Fitting an antibody to a pathogenicity island protein

How can an antibody cover a surface where oily and charged groups lie side by side? This site on a pathogenicity island protein mixes aromatic, aliphatic, acidic and basic side chains across its strands and loops, and any polar group that a binder shields from water needs a new partner.

Target sequence: MQAVKEDYNLDEQAQRIGLITGISNEIYYCSISYLSTVYLEYIDNTWTAWRESYIPKLNKRTSYKVIATGSFELVLARLKNYLNYIKRSK

Starting antibody Fv: VH: QVQLQQSGPRLVRPSQTLSLTCAISGDSTSSYVYLWSWIRQSPSRGLEWLGRTRVAPVNINDYAVSVKSRITVNPDTSRNQFTLQLNSVTPEDTALYYCARSRVAFRIGPFDYWGQGTLVTVSS VL: QSALTQPASVSGSPGQSITISCTGTSSNIGGYDSVSWYQQHPDKAPKVLLYDVSKRASGVSSRFSGSKSGNTASLTISGLQAEDQADYHCSSEGDDYGYVFGGGTKLTVL

Computed backbone of the complex, before any changes:
């Protein structure tokens, strides 16, 4: 007999697509190269996925890019697709 | 609970180096999700952001133009601390110094946790 | 000299609304949507109220609201209470990797 339970643990859902928990239920991240990191962050009732890249020799951030905003489920799905695209383009 | 606890001398002579330490508990200096800043406050200039360090994934420091030639902010991950060094101080560097935390974003601030403040007097 | 100009003081009575202005230039407030507002009680560190112009920090009452037009940001406090008596600071990102604050406004609740 199987009890039908859905897993609403945000940390586990993020981990399934390769994200590391920074702050439980608030920020998740992963490095996509040693110079670039993606973040999934909850601010003001909205989830935002974004990417940051650096130029270390200039000691400054070179770019950031918003990937998606919205509900956790929407943004997680968009971020999963983005991460898969990055893997293929490598 | 996150706490930022400051320490360092409160009296510094002109031309010397001002050094302050901020010890962090309930969080990590090497977090991928937080950045660590120094901010000071004086009656004549109000609040001034001085600089910040980001430890992870790569150590990157940003400094205010007004102090860039004299300032260093260093993480000390083994002690879970970060420091401010301000060289060649003058009486105009007399201020209440704060360390503060911000979450990662493409922008500086906002600062959600602050140390207790250290009043540093620069006089001969 | 502060990079952002705020009135030195404002006052209001309990229950009233007040607005504190913060004026910069195209190199800071006008060019960036990064205005924050901090409340500071005597002998305490500042506490963030608003960020990114109008977003409230966690736990901050909806009595606090923010807006921006051109080079001028505004903090509005509705339903003034005695505990709102404090100093208020605005801030913004600026050019040259700067982060600048206003000179502060002392709010008195009469």
């Amino acid at each position: 007999m199987q009890a039908v339970k859905e897993d609403y643990n945000l940390d586990e859902q993020a981990q399934r697509i390769g994200l590391i928990t920074g702050i439980s239920n608030e920020i998740y991240y992963c490095s996509i190269s040693y110079l670039s990191t993606v973040y999934l962050e909850y601010i003001d009732n909205t989830w935002t996925a974004w990417r940051e890249s650096y130029i270390p020799k200039l000691n400054k951030r070179t770019s950031y890019k918003v990937i998606a905003t919205g509900s956790f489920e929407l943004v997680l799905a968009r971020l999963k697709n983005y991460l898969n695209y990055i893997k293929r383009s490598k | 609970q996150v706490q930022l606890q400051q320490s360092g001398p409160r009296l510094v002579r002109p031309s010397q180096t001002l050094s302050l330490t901020c010890a962090i508990s309930g969080d990590s200096t090497s977090s991928y999700v937080y950045l660590w800043s120094w901010i000071r406050q004086s009656p004549s200039r109000g609040l001034e952001w001085l600089g910040r360090t980001r430890v992870a994934p790569v150590n990157i420091n940003d400094y205010a133009v007004s102090v860039k030639s004299r300032i260093t902010v260093n993480p000390d991950t083994s002690r879970n601390q970060f420091t401010l060094q301000l060289n060649s101080v003058t009486p105009e560097d007399t201020a209440l110094y704060y360390c503060a935390r911000s979450r990662v974003a493409f922008r500086i601030g906002p600062f959600d946790y602050w140390g207790q403040g250290t009043l540093v007097t620069v006089s001969s | 000299q502060s990079a952002l100009t705020q009135p030195a003081s404002v006052s209001g009575s309990p229950g009233q609304s007040i607005t504190i202005s913060c004026t910069g230039t195209s190199s800071n407030i006008g060019g960036y949507d990064s205005v924050s507002w901090y409340q500071q009680h005597p002998d305490k560190a500042p506490k963030v109220l608003l960020y990114d112009v109008s977003k409230r920090a966690s736990g901050v009452s909806s009595r606090f609201s923010g807006s921006k037009s051109g080079n001028t940001a505004s903090l509005t406090i509705s339903g003034l209470q005695a505990e709102d008596q404090a100093d208020y600071h605005c801030s913004s990102e600026g050019d040259d990797y700067g982060y600048v604050f206003g000179g502060g406004t002392k709010l008195t609740v009469l």

Antibody residues are marked HC (heavy chain) or LC (light chain) and numbered sequentially along each chain, not by an antibody scheme. All structures and outcomes here are predictions, with no binding experiment behind them. Each design is made from the best one so far, called the reference, and compared with it.

1. What does HC V33→D do in CDR-H1? It comes out behind the starting reference in the prediction. The valine rests against target G22, I27 and Y29, whereas the aspartate design has no reliable placement on the target. A likely reason is that this largely nonpolar patch cannot repay the cost of stripping water from a carboxylate.

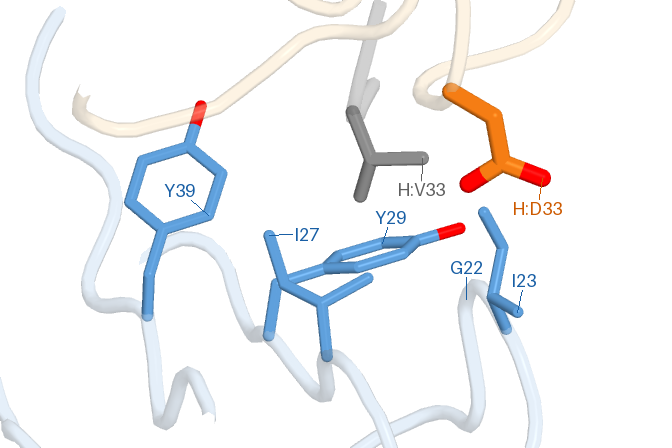
HC V33→D is shown near target G22, I23, I27, Y29 and Y39, with the old side chain gray, the new one orange and target residues blue. These views use one predicted model apiece and draw its polar contacts as dashes; the text goes by what most predictions agree on, which may be fewer bonds.

2. How does LC N28→D fare in CDR-L1? The prediction puts it ahead, and it becomes the reference. Neither side chain keeps a contact with the target, although HC V58 now meets target Y34 elsewhere. The local contacts do not explain the gain.

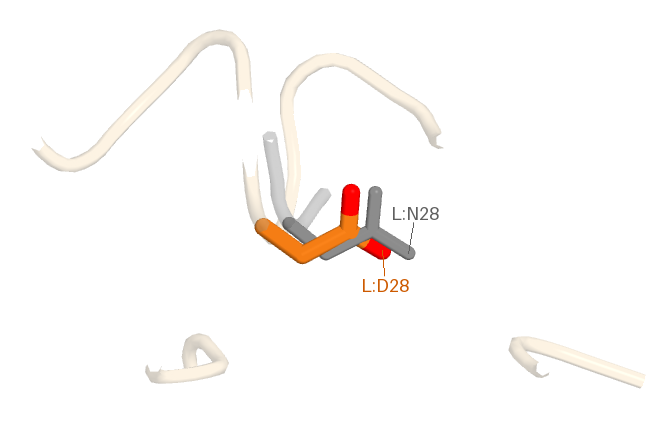
LC N28→D is shown with the old binder laid onto the new pose and no target residue close enough to draw.

3. What follows from HC V33→H? This design lands far behind in the prediction, so valine stays. Its packing against target G22, I27 and Y29 gives way to an uncertain binding arrangement. With aspartate and histidine both trailing, the patch appears to prefer a compact, nonpolar side chain.

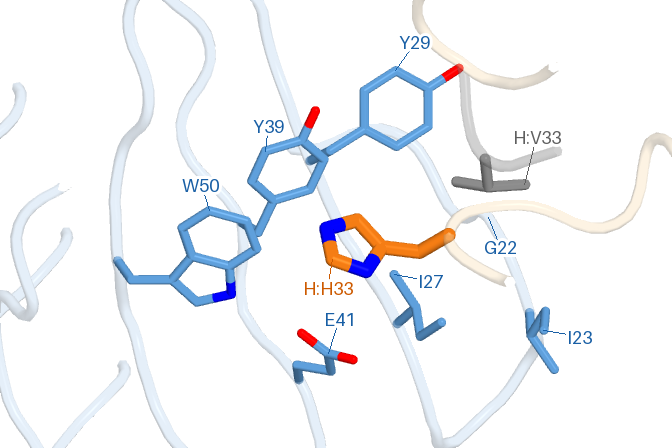
HC V33→H is shown among target G22, I23, I27, Y29, Y39, E41 and W50.

4. Where does HC R107→Y, in CDR-H3, leave the design? It falls far behind in the prediction and is dropped. In the reference, the arginine forms a salt bridge with target loop residue D44; with tyrosine, the complex cannot be modelled confidently. Tyrosine can donate a hydrogen bond but lacks the positive charge that probably matters here.

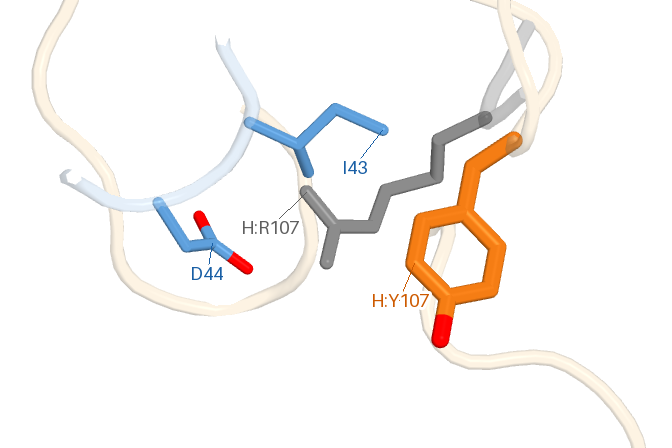
HC R107→Y is shown beside target I43 and D44.

5. What comes of HC Y32→I + HC R107→L? The pair comes out far behind in the prediction, and the reference stands. HC Y32 lies against target Y29 and hydrogen bonds to target S31, while HC R107 pairs with target D44. The aliphatic replacements cannot supply those polar bonds, and no dependable pose emerges. Losing the charge is again a plausible cause, though neither mutation is tested alone.

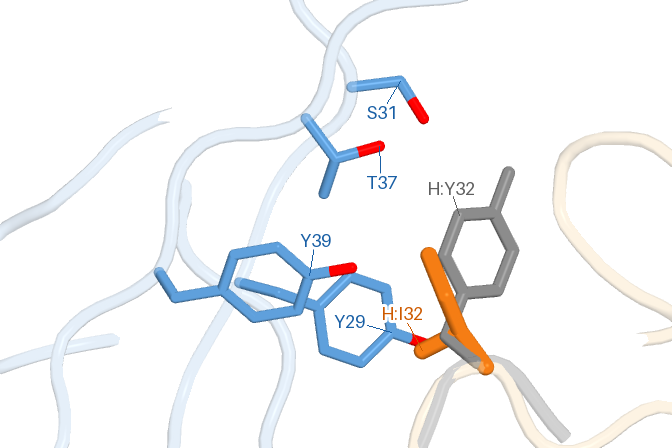
HC Y32→I is shown with target Y29, S31, T37 and Y39.

6. How does HC Y32→G + HC N59→R + HC R103→K compare? It moves ahead in the prediction, and all three mutations carry forward. HC G32 trades the tyrosine's contacts for a backbone hydrogen bond to target Y29. HC position 59 has no lasting contact before or after. HC K103 still leans on target I23 but lacks the arginine's salt bridges to target E26 and E41. Elsewhere, HC V33 gains packing with target I23, and HC P57 with target Y29. The loops may settle more closely, but no single mutation can take the credit.

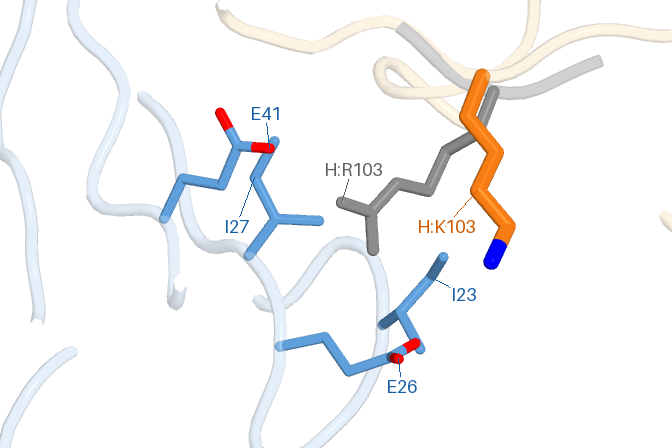
HC R103→K is shown near target I23, E26, I27 and E41.

7. What is the effect of HC R54→K in CDR-H2? Lysine comes out ahead in the prediction and joins the reference. It preserves the hydrogen bond to target Y39 and the salt bridge with target E52. Nearby, HC V58 now reaches target L35, and HC I60 meets target E52 and R61. The smaller charged tip may let the surrounding loop fit more snugly.

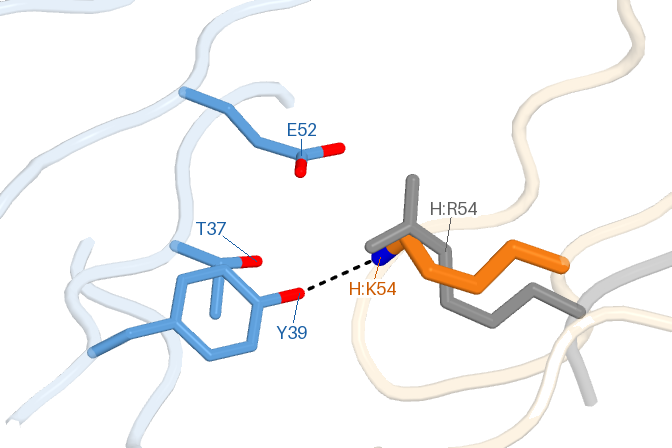
HC R54→K is shown with target T37, Y39 and E52.

8. What happens with HC K103→I + HC R107→M + LC K55→H? The prediction places it far behind, and none of the three is kept. In the current reference, HC K103 touches target I23 and does form a salt bridge to target E26, while HC R107 and LC K55 pair with target D44. The new design has no trustworthy pose. Removing so much positive charge opposite these acids probably hurts, though each mutation's share is unknown.

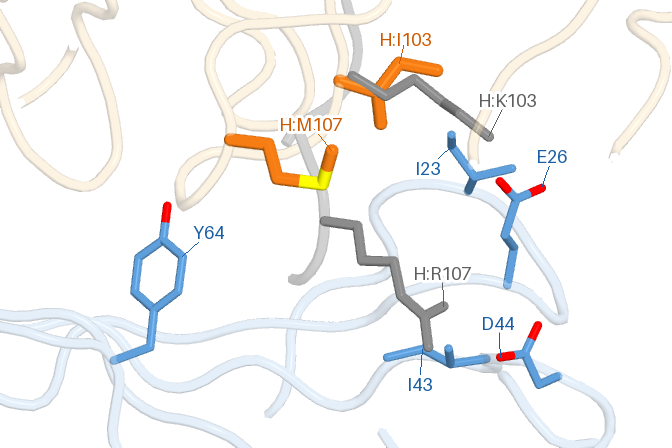
HC K103→I + HC R107→M is shown laid onto the earlier design's pose, near target I23, E26, I43, D44 and Y64.

9. How does LC G98→P fare in CDR-L3? It comes out about level in the prediction, leaving the reference unchanged. Glycine has no regular partner, and proline only grazes target K60. That lysine gains a salt bridge with LC E93 and a hydrogen bond to the LC G94 backbone, and HC R52 no longer sits near the like charge of target R61. However, HC V58 loses target L35 and HC I60 loses target E52, so the changes may cancel.

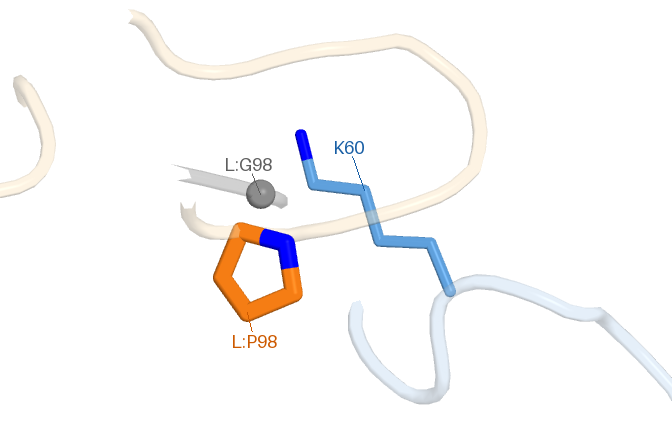
LC G98→P is shown beside target K60.

10. What does HC L35→Y do in CDR-H1? This design pulls ahead in the prediction and is the new reference. Leucine merely brushes target R61, whereas tyrosine hydrogen bonds to target E52, plausibly thanks to its longer reach and hydroxyl group. New hydrogen bonds also link HC R52, HC D62 and HC K68 to target Y64, T62 and N59, respectively. In exchange, HC G32 loses its bond to target Y29, and target R61 loses its packing with HC I60 and salt bridge with HC D62.

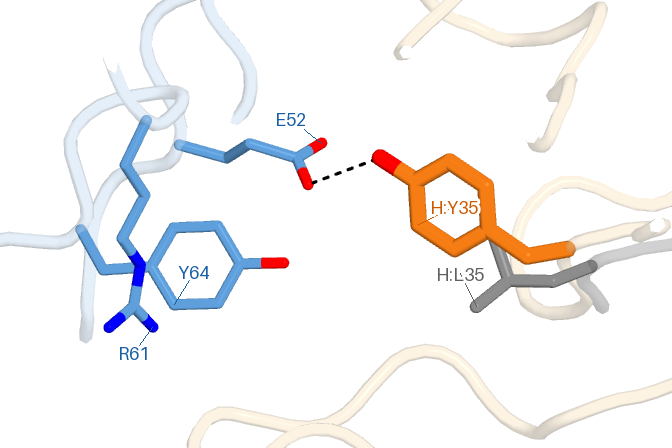
HC L35→Y is shown with target E52, R61 and Y64.

11. Where does HC P57→K, in CDR-H2, leave the design? It ends up far behind in the prediction, so proline remains. The ring nestles against target Y29, S31 and T37, of which lysine retains only S31. HC G32 regains its bond to target Y29, but HC R52, HC V58 and HC I60 lose contacts with target Y64, L35 and E52, respectively. Proline's rigidity probably shapes the loop for its neighbours as well.

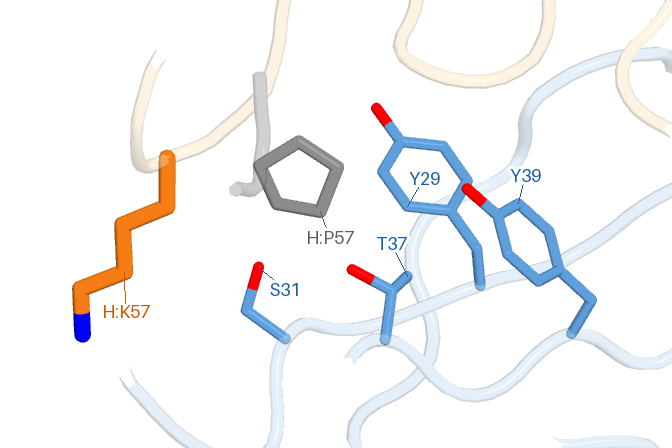
HC P57→K is shown near target Y29, S31, T37 and Y39.

12. What comes of HC I108→Q + LC G98→P? Together they come out ahead in the prediction, and both enter the reference. Glutamine keeps isoleucine's packing against target Y64 and adds a hydrogen bond to it, while proline again just skims target K60. Target T62 gains contacts with HC R52 and HC I60 but loses its bond to HC D62. The HC G32 backbone bonds to target Y39, and LC E93 loses a salt bridge with target R61. Since proline alone is level in design 9, glutamine seems the likelier contributor, although that comparison uses a different reference.

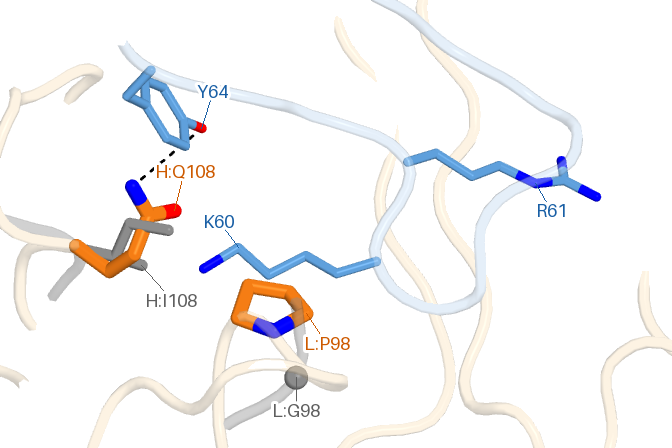
HC I108→Q + LC G98→P is shown with target K60, R61 and Y64.

13. How does LC D95→E compare in CDR-L3? The prediction leaves it behind, and aspartate is retained. Both acids make only glancing contact with target K60. The charge is the same, and the contacts offer no explanation for the difference.

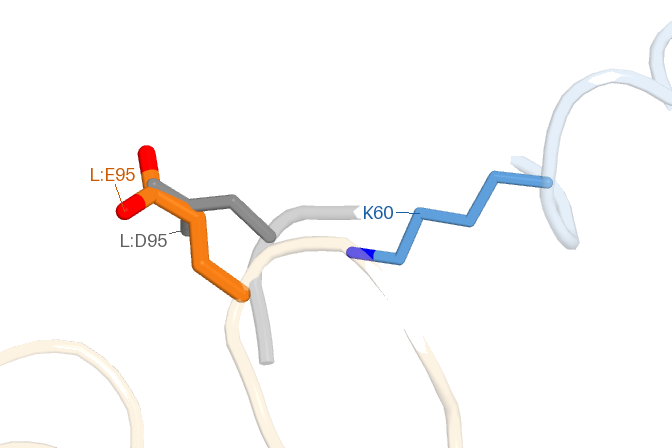
LC D95→E is shown beside target K60.

14. What follows from HC Y34→D + HC N61→L? The pair falls behind in the prediction and is set aside. HC D34 loses tyrosine's light touch on target I23. HC L61 keeps the backbone hydrogen bond to target Y54 but not that to target R61. Although LC E93 regains its salt bridge with target R61, HC D62 loses its bond to that residue's backbone, HC V65 leaves target N59, and HC K103 unpairs from target E26. These scattered losses may explain the result without singling out either mutation.

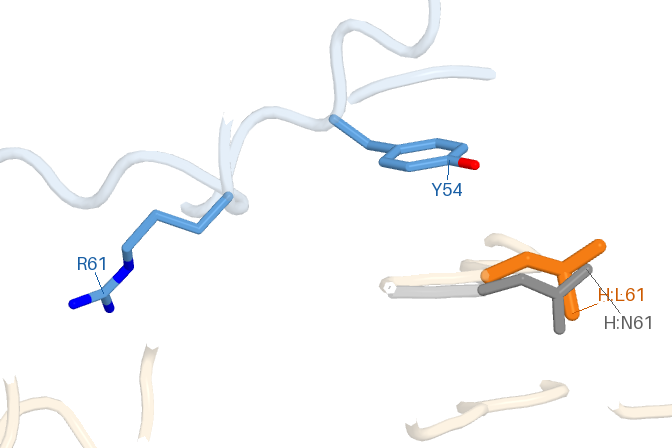
HC N61→L is shown near target Y54 and R61.

15. What happens with HC R52→W + HC F106→N? It comes out far behind in the prediction, and the reference holds. Tryptophan rests on target R61 in place of arginine's hydrogen bonds to target T62 and Y64. Asparagine preserves the backbone bond to target E41 and contact with target W50, but loses phenylalanine's packing against target Y64 and V66. HC Q108 also lets go of target Y64. Uncovering that tyrosine is a likely cost, to which either mutation could contribute.

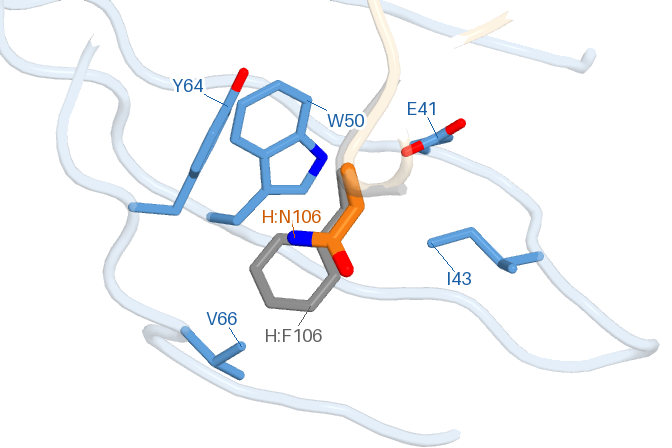
HC F106→N is shown among target E41, I43, W50, Y64 and V66.

Design 12 is the best overall, far ahead of the start in the prediction and with a confidently modelled interface. It carries HC Y32→G + HC L35→Y + HC R54→K + HC N59→R + HC R103→K + HC I108→Q + LC N28→D + LC G98→P.

Final antibody Fv: VH: QVQLQQSGPRLVRPSQTLSLTCAISGDSTSSGVYYWSWIRQSPSRGLEWLGRTKVAPVRINDYAVSVKSRITVNPDTSRNQFTLQLNSVTPEDTALYYCARSKVAFRQGPFDYWGQGTLVTVSS VL: QSALTQPASVSGSPGQSITISCTGTSSDIGGYDSVSWYQQHPDKAPKVLLYDVSKRASGVSSRFSGSKSGNTASLTISGLQAEDQADYHCSSEGDDYPYVFGGGTKLTVL

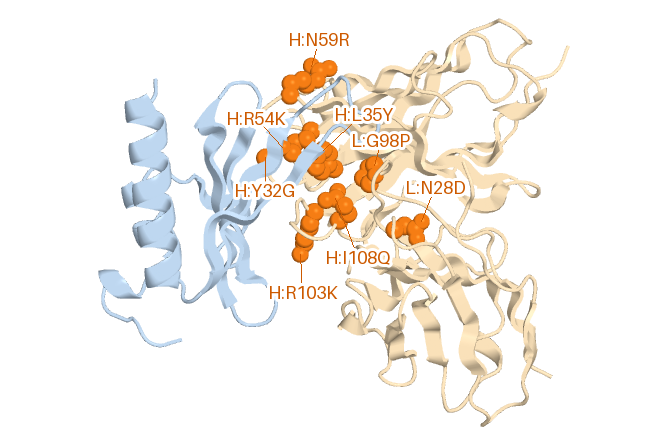
The whole final complex is shown with the target pale blue, the binder pale orange and side chains that differ from the start as orange spheres.

The predictions favor a binder that matches this target patch by patch, mainly through the heavy chain. Compact nonpolar residues suit the area around target Y29, with valine at HC 33 and proline at HC 57. HC V58 covers target Y34 and L35, HC V104 covers target Y39 and W50, and the aromatic HC F106 spans target W50, Y64 and V66.

The target's acids are best met by positive side chains: HC K54 at E52, HC K103 at E26, and HC R107 with LC K55 at D44. The favored designs also offer hydrogen bonds from HC Y35 to target E52, and from HC R52 and HC Q108 to target Y64, while HC N61 makes backbone bonds with target Y54 and R61.

The predictions argue against an acid or a bulky polar ring at HC 33, lysine at HC 57, glutamate at LC 95, and combinations that remove the positive charges facing target E26 and D44 or strip the contacts around target Y64.